# Mutating a nanobody against an EthD domain-containing protein

The target is an EthD domain-containing protein from Alphaproteobacteria.

Target sequence: MPAAFFIVRATVTDPAKRAAFDAWYSREHVPDAVKSFGATRAWRYWSLTEPSLHHAMYQFPDQDALDRAMSGPHLDRLIADFNRDWPDETRTREMLVLAEEFVP

Starting nanobody (numbered sequentially, not by an antibody scheme): QVQLQESGGGLVQAGGSLRLSCKASGIDLGKSIVTWYRQAPGKERELVALINEFGDTTTVDSVKGRFTISRDNVQNTVYLEMNNLKPEDTAVYYCNAAPYEDFPAYWGQGTQVTVSS

Modelled complex:
Amino acid sequence: MPAAFFIVRATVTDPAKRAAFDAWYSREHVPDAVKSFGATRAWRYWSLTEPSLHHAMYQFPDQDALDRAMSGPHLDRLIADFNRDWPDETRTREMLVLAEEFVP
Amino acid sequence: QVQLQESGGGLVQAGGSLRLSCKASGIDLGKSIVTWYRQAPGKERELVALINEFGDTTTVDSVKGRFTISRDNVQNTVYLEMNNLKPEDTAVYYCNAAPYEDFPAYWGQGTQVTVSS
């Protein structure tokens, strides 16, 4: 079964907030999300073309594992935690299934 | 302009009940995740219960079975029904709401709940 992914894009419009946001996400939010979702790997990115954009990406063994994580109580709680601490920073979400992994 | 207004707090004896309300304008609570938090003196603000746009609810273990969150879409109001109240439930209770879809989250002003022994 192909791997599946959950991506959260956050917009941190105020540049003065980005360092604190970066530290909070690394120290607190990603570790909680990985543990809560049962994700196998995770990555975080700042966009090079849109400096306000932060991406968090979580990998799952397959779509069934992703679906269980998204339908459980942990997603709502993690969203609530984000809303509590970062009410001005908006988010969009994406779910993906791996079509091909190319290794040169 | 988004406004959230909590009400229904007060002084109650241990074992008693209260029903908190979070009434909103400028935001549709039926399309939002709505969360009740509480903060006791000298402590961190902690999650109590939430309701998502599909009506699914989550409550923390310390209040499970005693507190129930619900929503009235006609009144654009979310409720926290609190039963069998204990002195440790004493806190300021806050409503927080955000649409899922790329909008900020908003806080109410809070309502005091005091449970006497």
């Amino acid at each position: 079964m192909p791997a599946a992914f959950f991506i959260v894009r956050a917009t941190v419009t105020d540049p003065a907030k980005r360092a604190a946001f970066d530290a909070w996400y690394s120290r607190e939010h990603v570790p909680d999300a990985v543990k809560s979702f049962g994700a196998t790997r995770a990555w975080r990115y700042w966009s090079l073309t849109e400096p306000s954009l932060h991406h968090a990406m979580y990998q799952f063994p397959d779509q069934d594992a992703l679906d269980r994580a998204m339908s459980g109580p942990h997603l709502d709680r993690l969203i609530a935690d984000f809303n509590r601490d970062w009410p001005d920073e908006t988010r969009t979400r994406e779910m993906l299934v791996l079509a091909e992994e190319f290794v040169p | 302009q988004v406004q959230l207004q909590e009400s229904g707090g007060g002084l109650v004896q241990a074992g008693g009940s209260l029903r908190l309300s979070c009434k909103a304008s400028g935001i549709d609570l039926g399309k939002s995740i709505v969360t009740w938090y509480r903060q006791a003196p000298g402590k961190e603000r902690e999650l109590v219960a939430l309701i998502n746009e599909f009506g699914d609810t989550t409550t923390v273990d310390s209040v499970k079975g005693r507190f129930t969150i619900s929503r009235d879409n006609v009144q654009n109001t979310v409720y926290l029904e609190m039963n069998n109240l204990k002195p440790e439930d004493t806190a300021v209770y806050y409503c927080n709401a955000a649409p899922y879809e790329d909008f900020p989250a908003y806080w109410g002003q809070g309502t005091q709940v005091t449970v006497s022994s």

All structures and changes in binding described here are computed predictions, and none was measured.

## Y100H/F103W

The CDR3 mutant Y100H/F103W was far less likely to bind than the starting design, by the model. The binder's Tyr100 had hydrogen-bonded to target Asp76, packed against Ile79 and made a backbone hydrogen bond to Arg93, while its Phe103 only grazed target Thr90. The mutant could not be placed reliably. Histidine may be too short to stand in for tyrosine, or tryptophan too bulky.

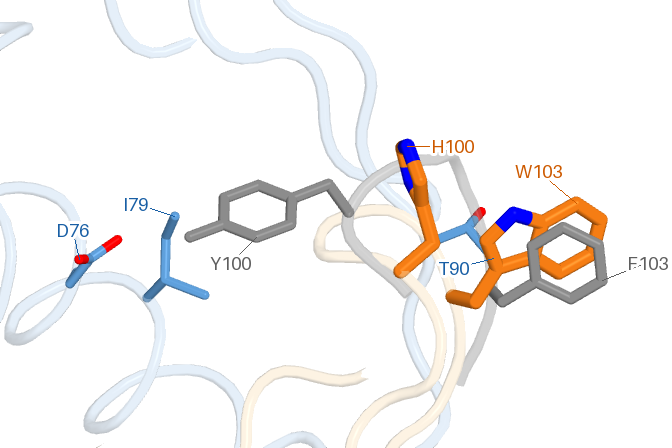
Y100H/F103W near target Asp76, Ile79 and Thr90, with old side chains gray, new ones orange and target residues blue. These views use one predicted model apiece and draw its polar contacts as dashes; some don't hold up in repeat predictions, and the text doesn't count them.

## Y100L/D102H

Y100L/D102H was predicted to diminish binding sharply, and no dependable complex emerged. Leucine at binder position 100 lacks the hydroxyl that tyrosine could offer target Asp76. Histidine also replaced the small acid at CDR3 position 102, which had rested against target Thr92. Either loss could have mattered.

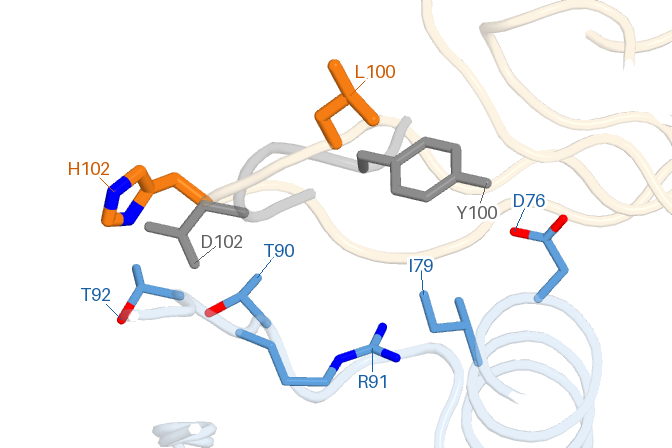
Y100L/D102H beside target Asp76, Ile79 and Thr92.

## D102T/A105K

D102T/A105K was expected to hurt badly. The binder's Ala105, in CDR3, had packed against target Asn83 and Pro87, with a backbone-to-backbone hydrogen bond to the latter. A long, charged lysine might disturb that close approach, but Asp102 was also lost from beside target Thr92, and without a trustworthy structure the cause stayed open.

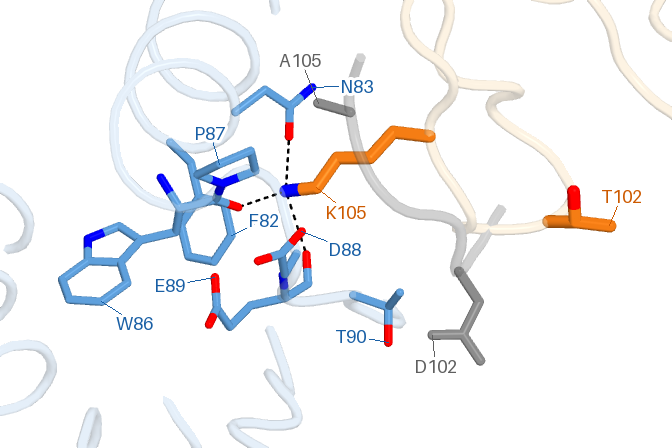
D102T/A105K with target Asn83, Pro87 and Thr90.

## N96R/D102E

By the model, N96R/D102E was much less likely to bind and had no well-defined position on the target. The binder's Asn96, at the base of CDR3, had only brushed target Asn83. Arginine added bulk and charge there, while glutamate lengthened the acid that had touched target Thr92.

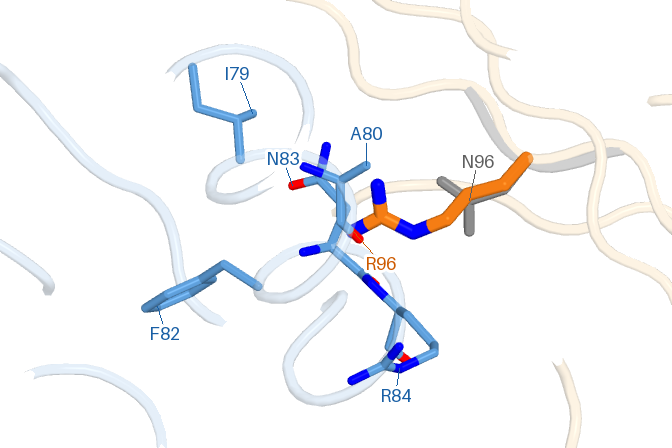
N96R laid onto the earlier design's pose, near target Ala80, Asn83 and Arg84.

## T58I

T58I was predicted to leave binding about the same. Thr58, in the binder's CDR2, had no consistent contact with the target, whereas isoleucine packed against target Pro73. This nonpolar contact may have been too peripheral to matter, and the starting design remained the incumbent.

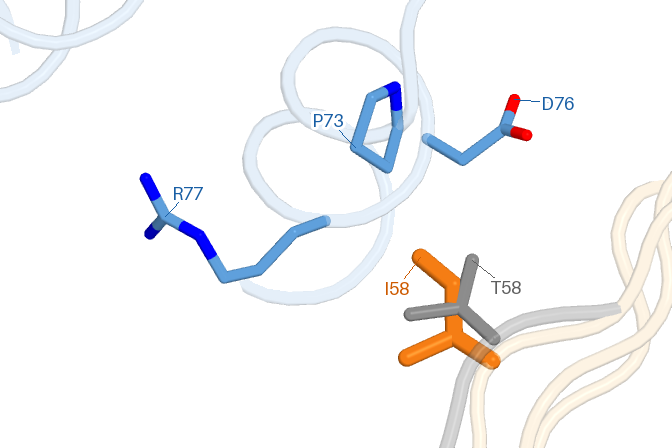
T58I near target Pro73, Asp76 and Arg77.

## I33V/N96E

A steep drop in binding was predicted for I33V/N96E. Ile33, in the binder's CDR1, had packed against Asp76 and Ile79 on the target's helix, and valine is a carbon smaller. Glutamate put a charge at binder position 96, close to target Asn83. Looser packing or a poorly accommodated charge could explain why no convincing complex formed.

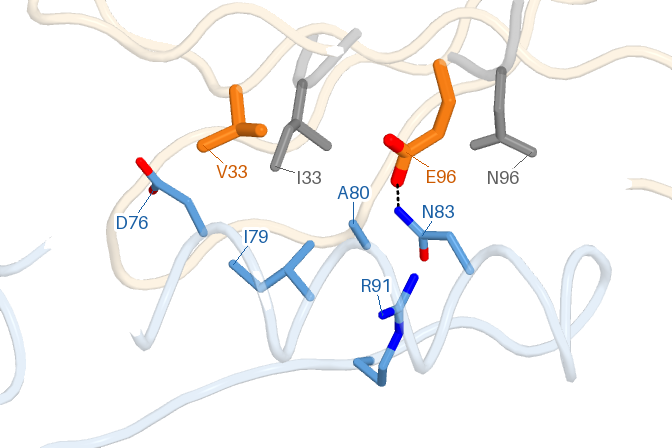
I33V/N96E facing target Asp76, Ile79 and Asn83.

## N52E/T58V

The CDR2 pair N52E/T58V was expected to hurt greatly, and its placement was uncertain. The binder's Asn52 had packed against target Asp76 and hydrogen-bonded to it. Glutamate would replace that donor with a like charge. Since position 58 had tolerated the similar isoleucine, N52E was the likelier cause, though it was not tested alone.

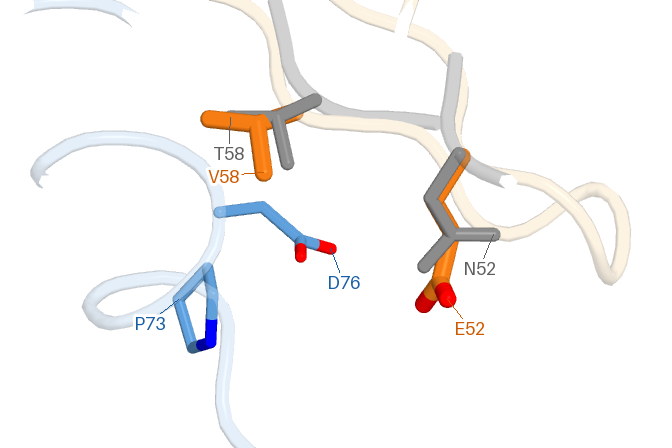
N52E/T58V beside target Pro73 and Asp76.

## Y100Q/D102Y

Y100Q/D102Y made the nanobody far less likely to bind, by the model, and gave no reliable structure. Glutamine can donate a hydrogen bond to target Asp76, but lacks the reach of the binder's Tyr100 and its ring for packing on target Ile79. The new tyrosine at binder position 102 may also have fitted poorly beside target Thr92.

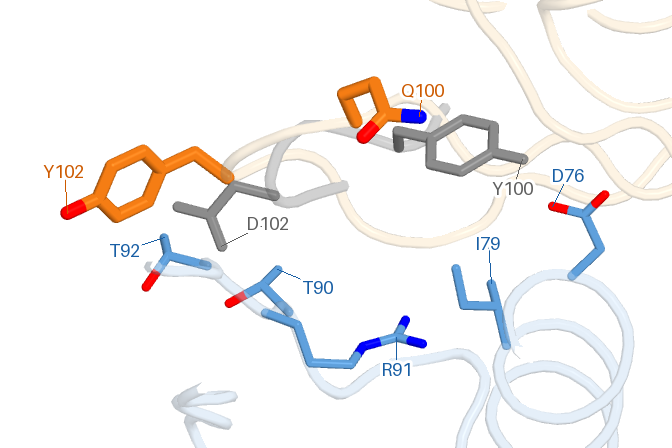
Y100Q/D102Y near target Asp76, Ile79 and Thr92.

## N96R

On its own, N96R was predicted to diminish binding severely, again leaving no credible complex. This mutation was therefore enough to account for the N96R/D102E result. The binder's Asn96 made little contact with target Asn83, but perhaps sat where a long, charged side chain could not be buried, which would also fit the N96E mutant.

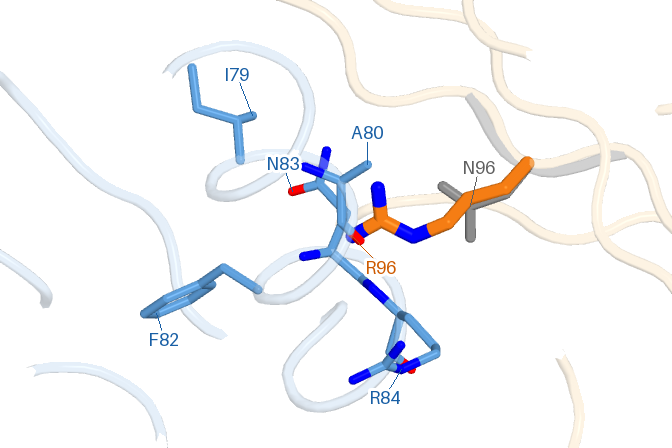
N96R laid onto the earlier design's pose, with target Ile79, Asn83 and Arg84.

## I33L

I33L was predicted to boost binding, and this mutant became the incumbent. Leucine in CDR1 packed against target Asp76 and Ile79, just as isoleucine had, so the contacts alone did not explain the gain. The two side chains are the same size but branch at different carbons, and leucine's shape may suit the helix surface better.

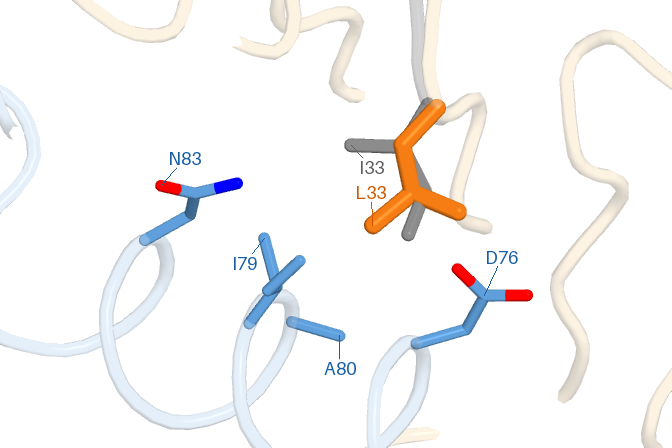
I33L against target Asp76, Ile79 and Ala80.

## V34N/F103L

Added to I33L, V34N/F103L was expected to help, and both mutations were carried forward. Neither valine nor asparagine at CDR1 position 34 made a lasting target contact, and the binder's Leu103 skimmed target Thr90 much as phenylalanine had. The contacts offered no clear explanation, and the credit could not be divided.

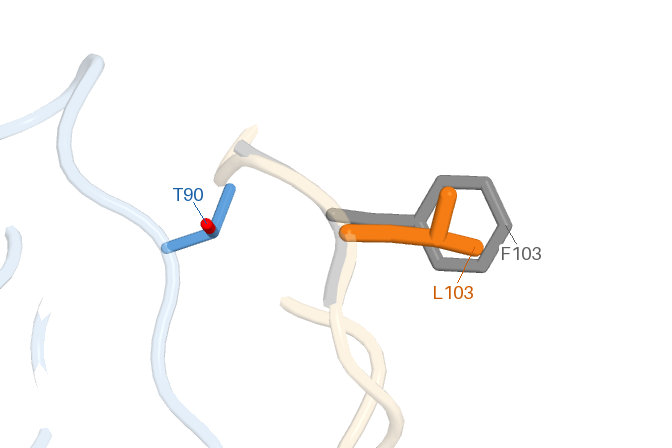
F103L beside target Thr90.

## T58R/A98I

Compared with the new incumbent, T58R/A98I was far less likely to bind, by the model. The binder's Thr58 now lay lightly against target Pro73, but arginine packed against target Arg77, bringing like charges together. In CDR3, isoleucine turned Ala98's faint contact with target Asn83 into firm packing.

Meanwhile binder Pro104, Ala105 and Trp107 lost their packing on target Thr90, Asn83 and Arg84, respectively. Charge repulsion and a crowded CDR3 were both plausible causes.

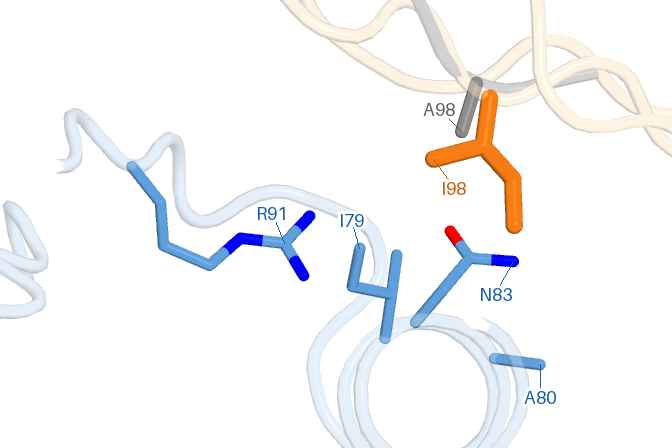
A98I among target Ile79, Ala80, Asn83 and Arg91.

## L103Y/A105F

L103Y/A105F was predicted to diminish binding. The binder's Tyr103 packed on target Thr90 and Arg91, and its Phe105 reached target Pro87 as well as Asn83. Tyr100 in the same loop regained a hydrogen bond to target Asp76 that the incumbent lacked. However, binder Pro104 and Trp107 came away from target Thr90 and Arg84, suggesting that the rings made their contacts at their neighbors' expense.

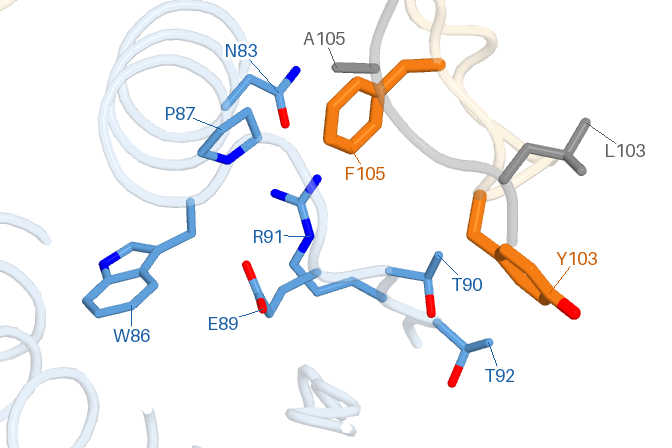
L103Y/A105F near target Asn83, Pro87, Thr90 and Arg91.

## N52H

The single CDR2 mutation N52H was expected to hurt a great deal. Histidine packed against target Asp76 but did not keep asparagine's hydrogen bond, and the binder's framework Arg45 lost its packing on target Arg84. Together with the N52E mutant, this suggested that Asp76 needs a well-placed donor here, which mere contact cannot replace.

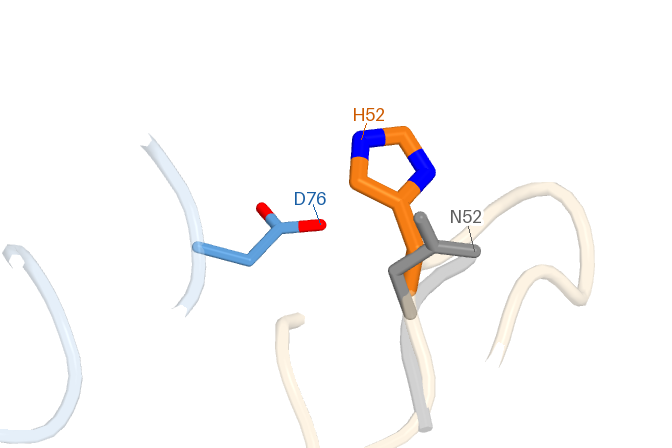
N52H next to target Asp76.

## D28T

With D28T, the nanobody was about as likely to bind as the incumbent, by the model, so the mutation was not kept. Neither residue at this CDR1 position engaged the target consistently. Elsewhere, binder Asn52 gained packing on target Asp76 and binder Pro104 lost it on target Thr90, with no evident net effect.

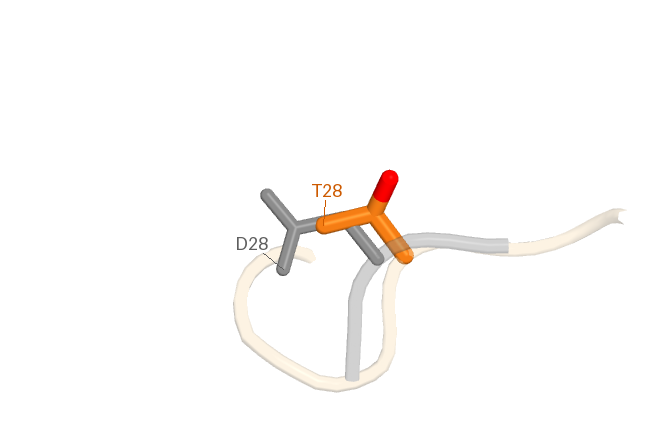
D28T, with no target residue close enough to be drawn.

## Y100V/D102S

The prediction for Y100V/D102S was diminished binding. The incumbent's Tyr100 made a backbone hydrogen bond to target Arg93, whereas valine held no steady contact. The binder's Ser102 brushed target Thr90, Arg91 and Thr92 as aspartate had, and its Arg45 slipped off target Arg84. The lost backbone bond hinted that tyrosine helps position the loop, though removing the charge at 102 may have contributed.

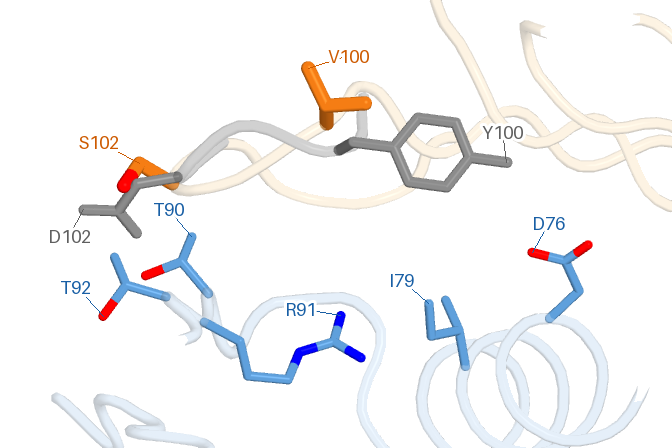
Y100V/D102S near target Asp76, Ile79 and Thr90 to Thr92.

## P104K/A105Q

P104K/A105Q was predicted to boost binding substantially, and the mutant became the incumbent. The binder's Ala105 had simply packed on target Asn83. Glutamine hydrogen-bonded to Asn83 and to the backbone of target Trp86, while packing on Asn83 and Pro87. Its neutral amide, both donor and acceptor, seemed well suited to this polar spot where helix meets loop.

Lysine at binder position 104 gave up proline's packing on target Thr90, and binder Trp107 left target Arg84. But the binder's Tyr100 recovered its hydrogen bond to target Asp76, and its Leu103 settled against target Ile79 and Arg91. Removing proline may have freed CDR3 to shift, so glutamine cannot take sole credit.

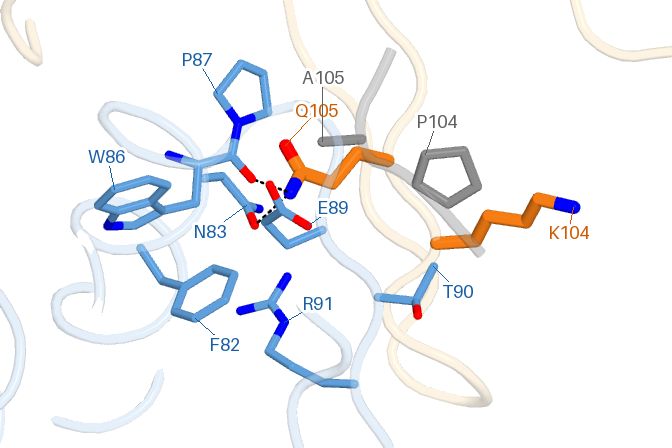
P104K/A105Q with target Asn83, Trp86, Pro87 and Thr90.

## L103F

The reversion L103F was expected to hurt, and leucine stayed. The binder's Leu103 packed against Ile79 on the target's helix and Arg91 and Arg93 on its strand. Phenylalanine kept Ile79 and Arg93 but lost Arg91. A compact, branched side chain apparently fits here better than a ring, in keeping with the earlier tryptophan and tyrosine mutants.

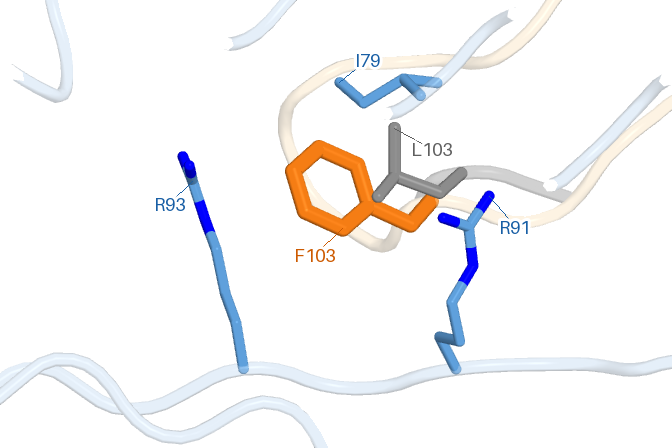
L103F among target Ile79, Arg91 and Arg93.

## The final design and what the target wants

The best design overall carried I33L/V34N/F103L/P104K/A105Q. By the model, it was far more likely to bind than the starting nanobody, and its interface was predicted with confidence.

Final sequence: QVQLQESGGGLVQAGGSLRLSCKASGIDLGKSLNTWYRQAPGKERELVALINEFGDTTTVDSVKGRFTISRDNVQNTVYLEMNNLKPEDTAVYYCNAAPYEDLKQYWGQGTQVTVSS

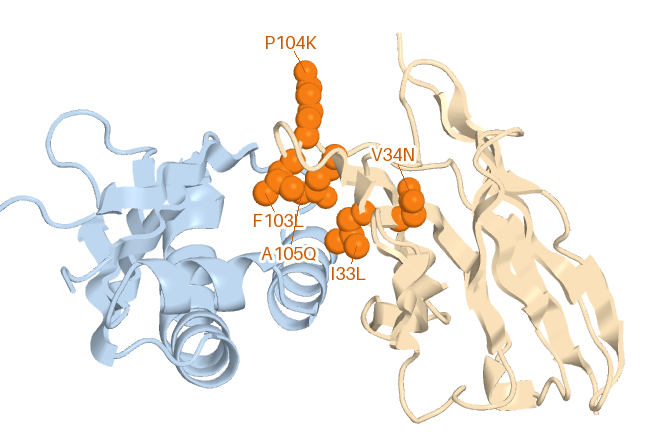
The whole final complex, with the target pale blue, the binder pale orange and side chains that differ from the start as orange spheres.

The predictions favor a binder that covers the target's helix from Asp76 to Arg84 and reaches the adjoining loop and strand. Target Asp76 wants hydrogen-bond donors, supplied by binder Asn52 and Tyr100, with Leu33 and Leu50 packed alongside. Tyr100 also makes a backbone hydrogen bond to target Arg93, though it was never mutated alone.

Leucine is favored at binder positions 33 and 103, both against target Ile79. Glutamine at 105, introduced together with Lys104, suits target Asn83, Trp86 and Pro87. The binder's framework completes the interface: Tyr37 hydrogen-bonds to the backbone of target Ala80, Leu47 packs on Ala80, Tyr37 and Arg45 lie against target Arg84, and Trp107 rests on target Pro87.

The predictions argue against replacing binder Asn52, putting arginine at 96 or restoring a ring at 103. On the weaker evidence of paired mutations, they also discourage replacing Tyr100 or Asp102, an acid at 96, bulk at 98, lysine or phenylalanine at 105, and a positive charge facing target Arg77.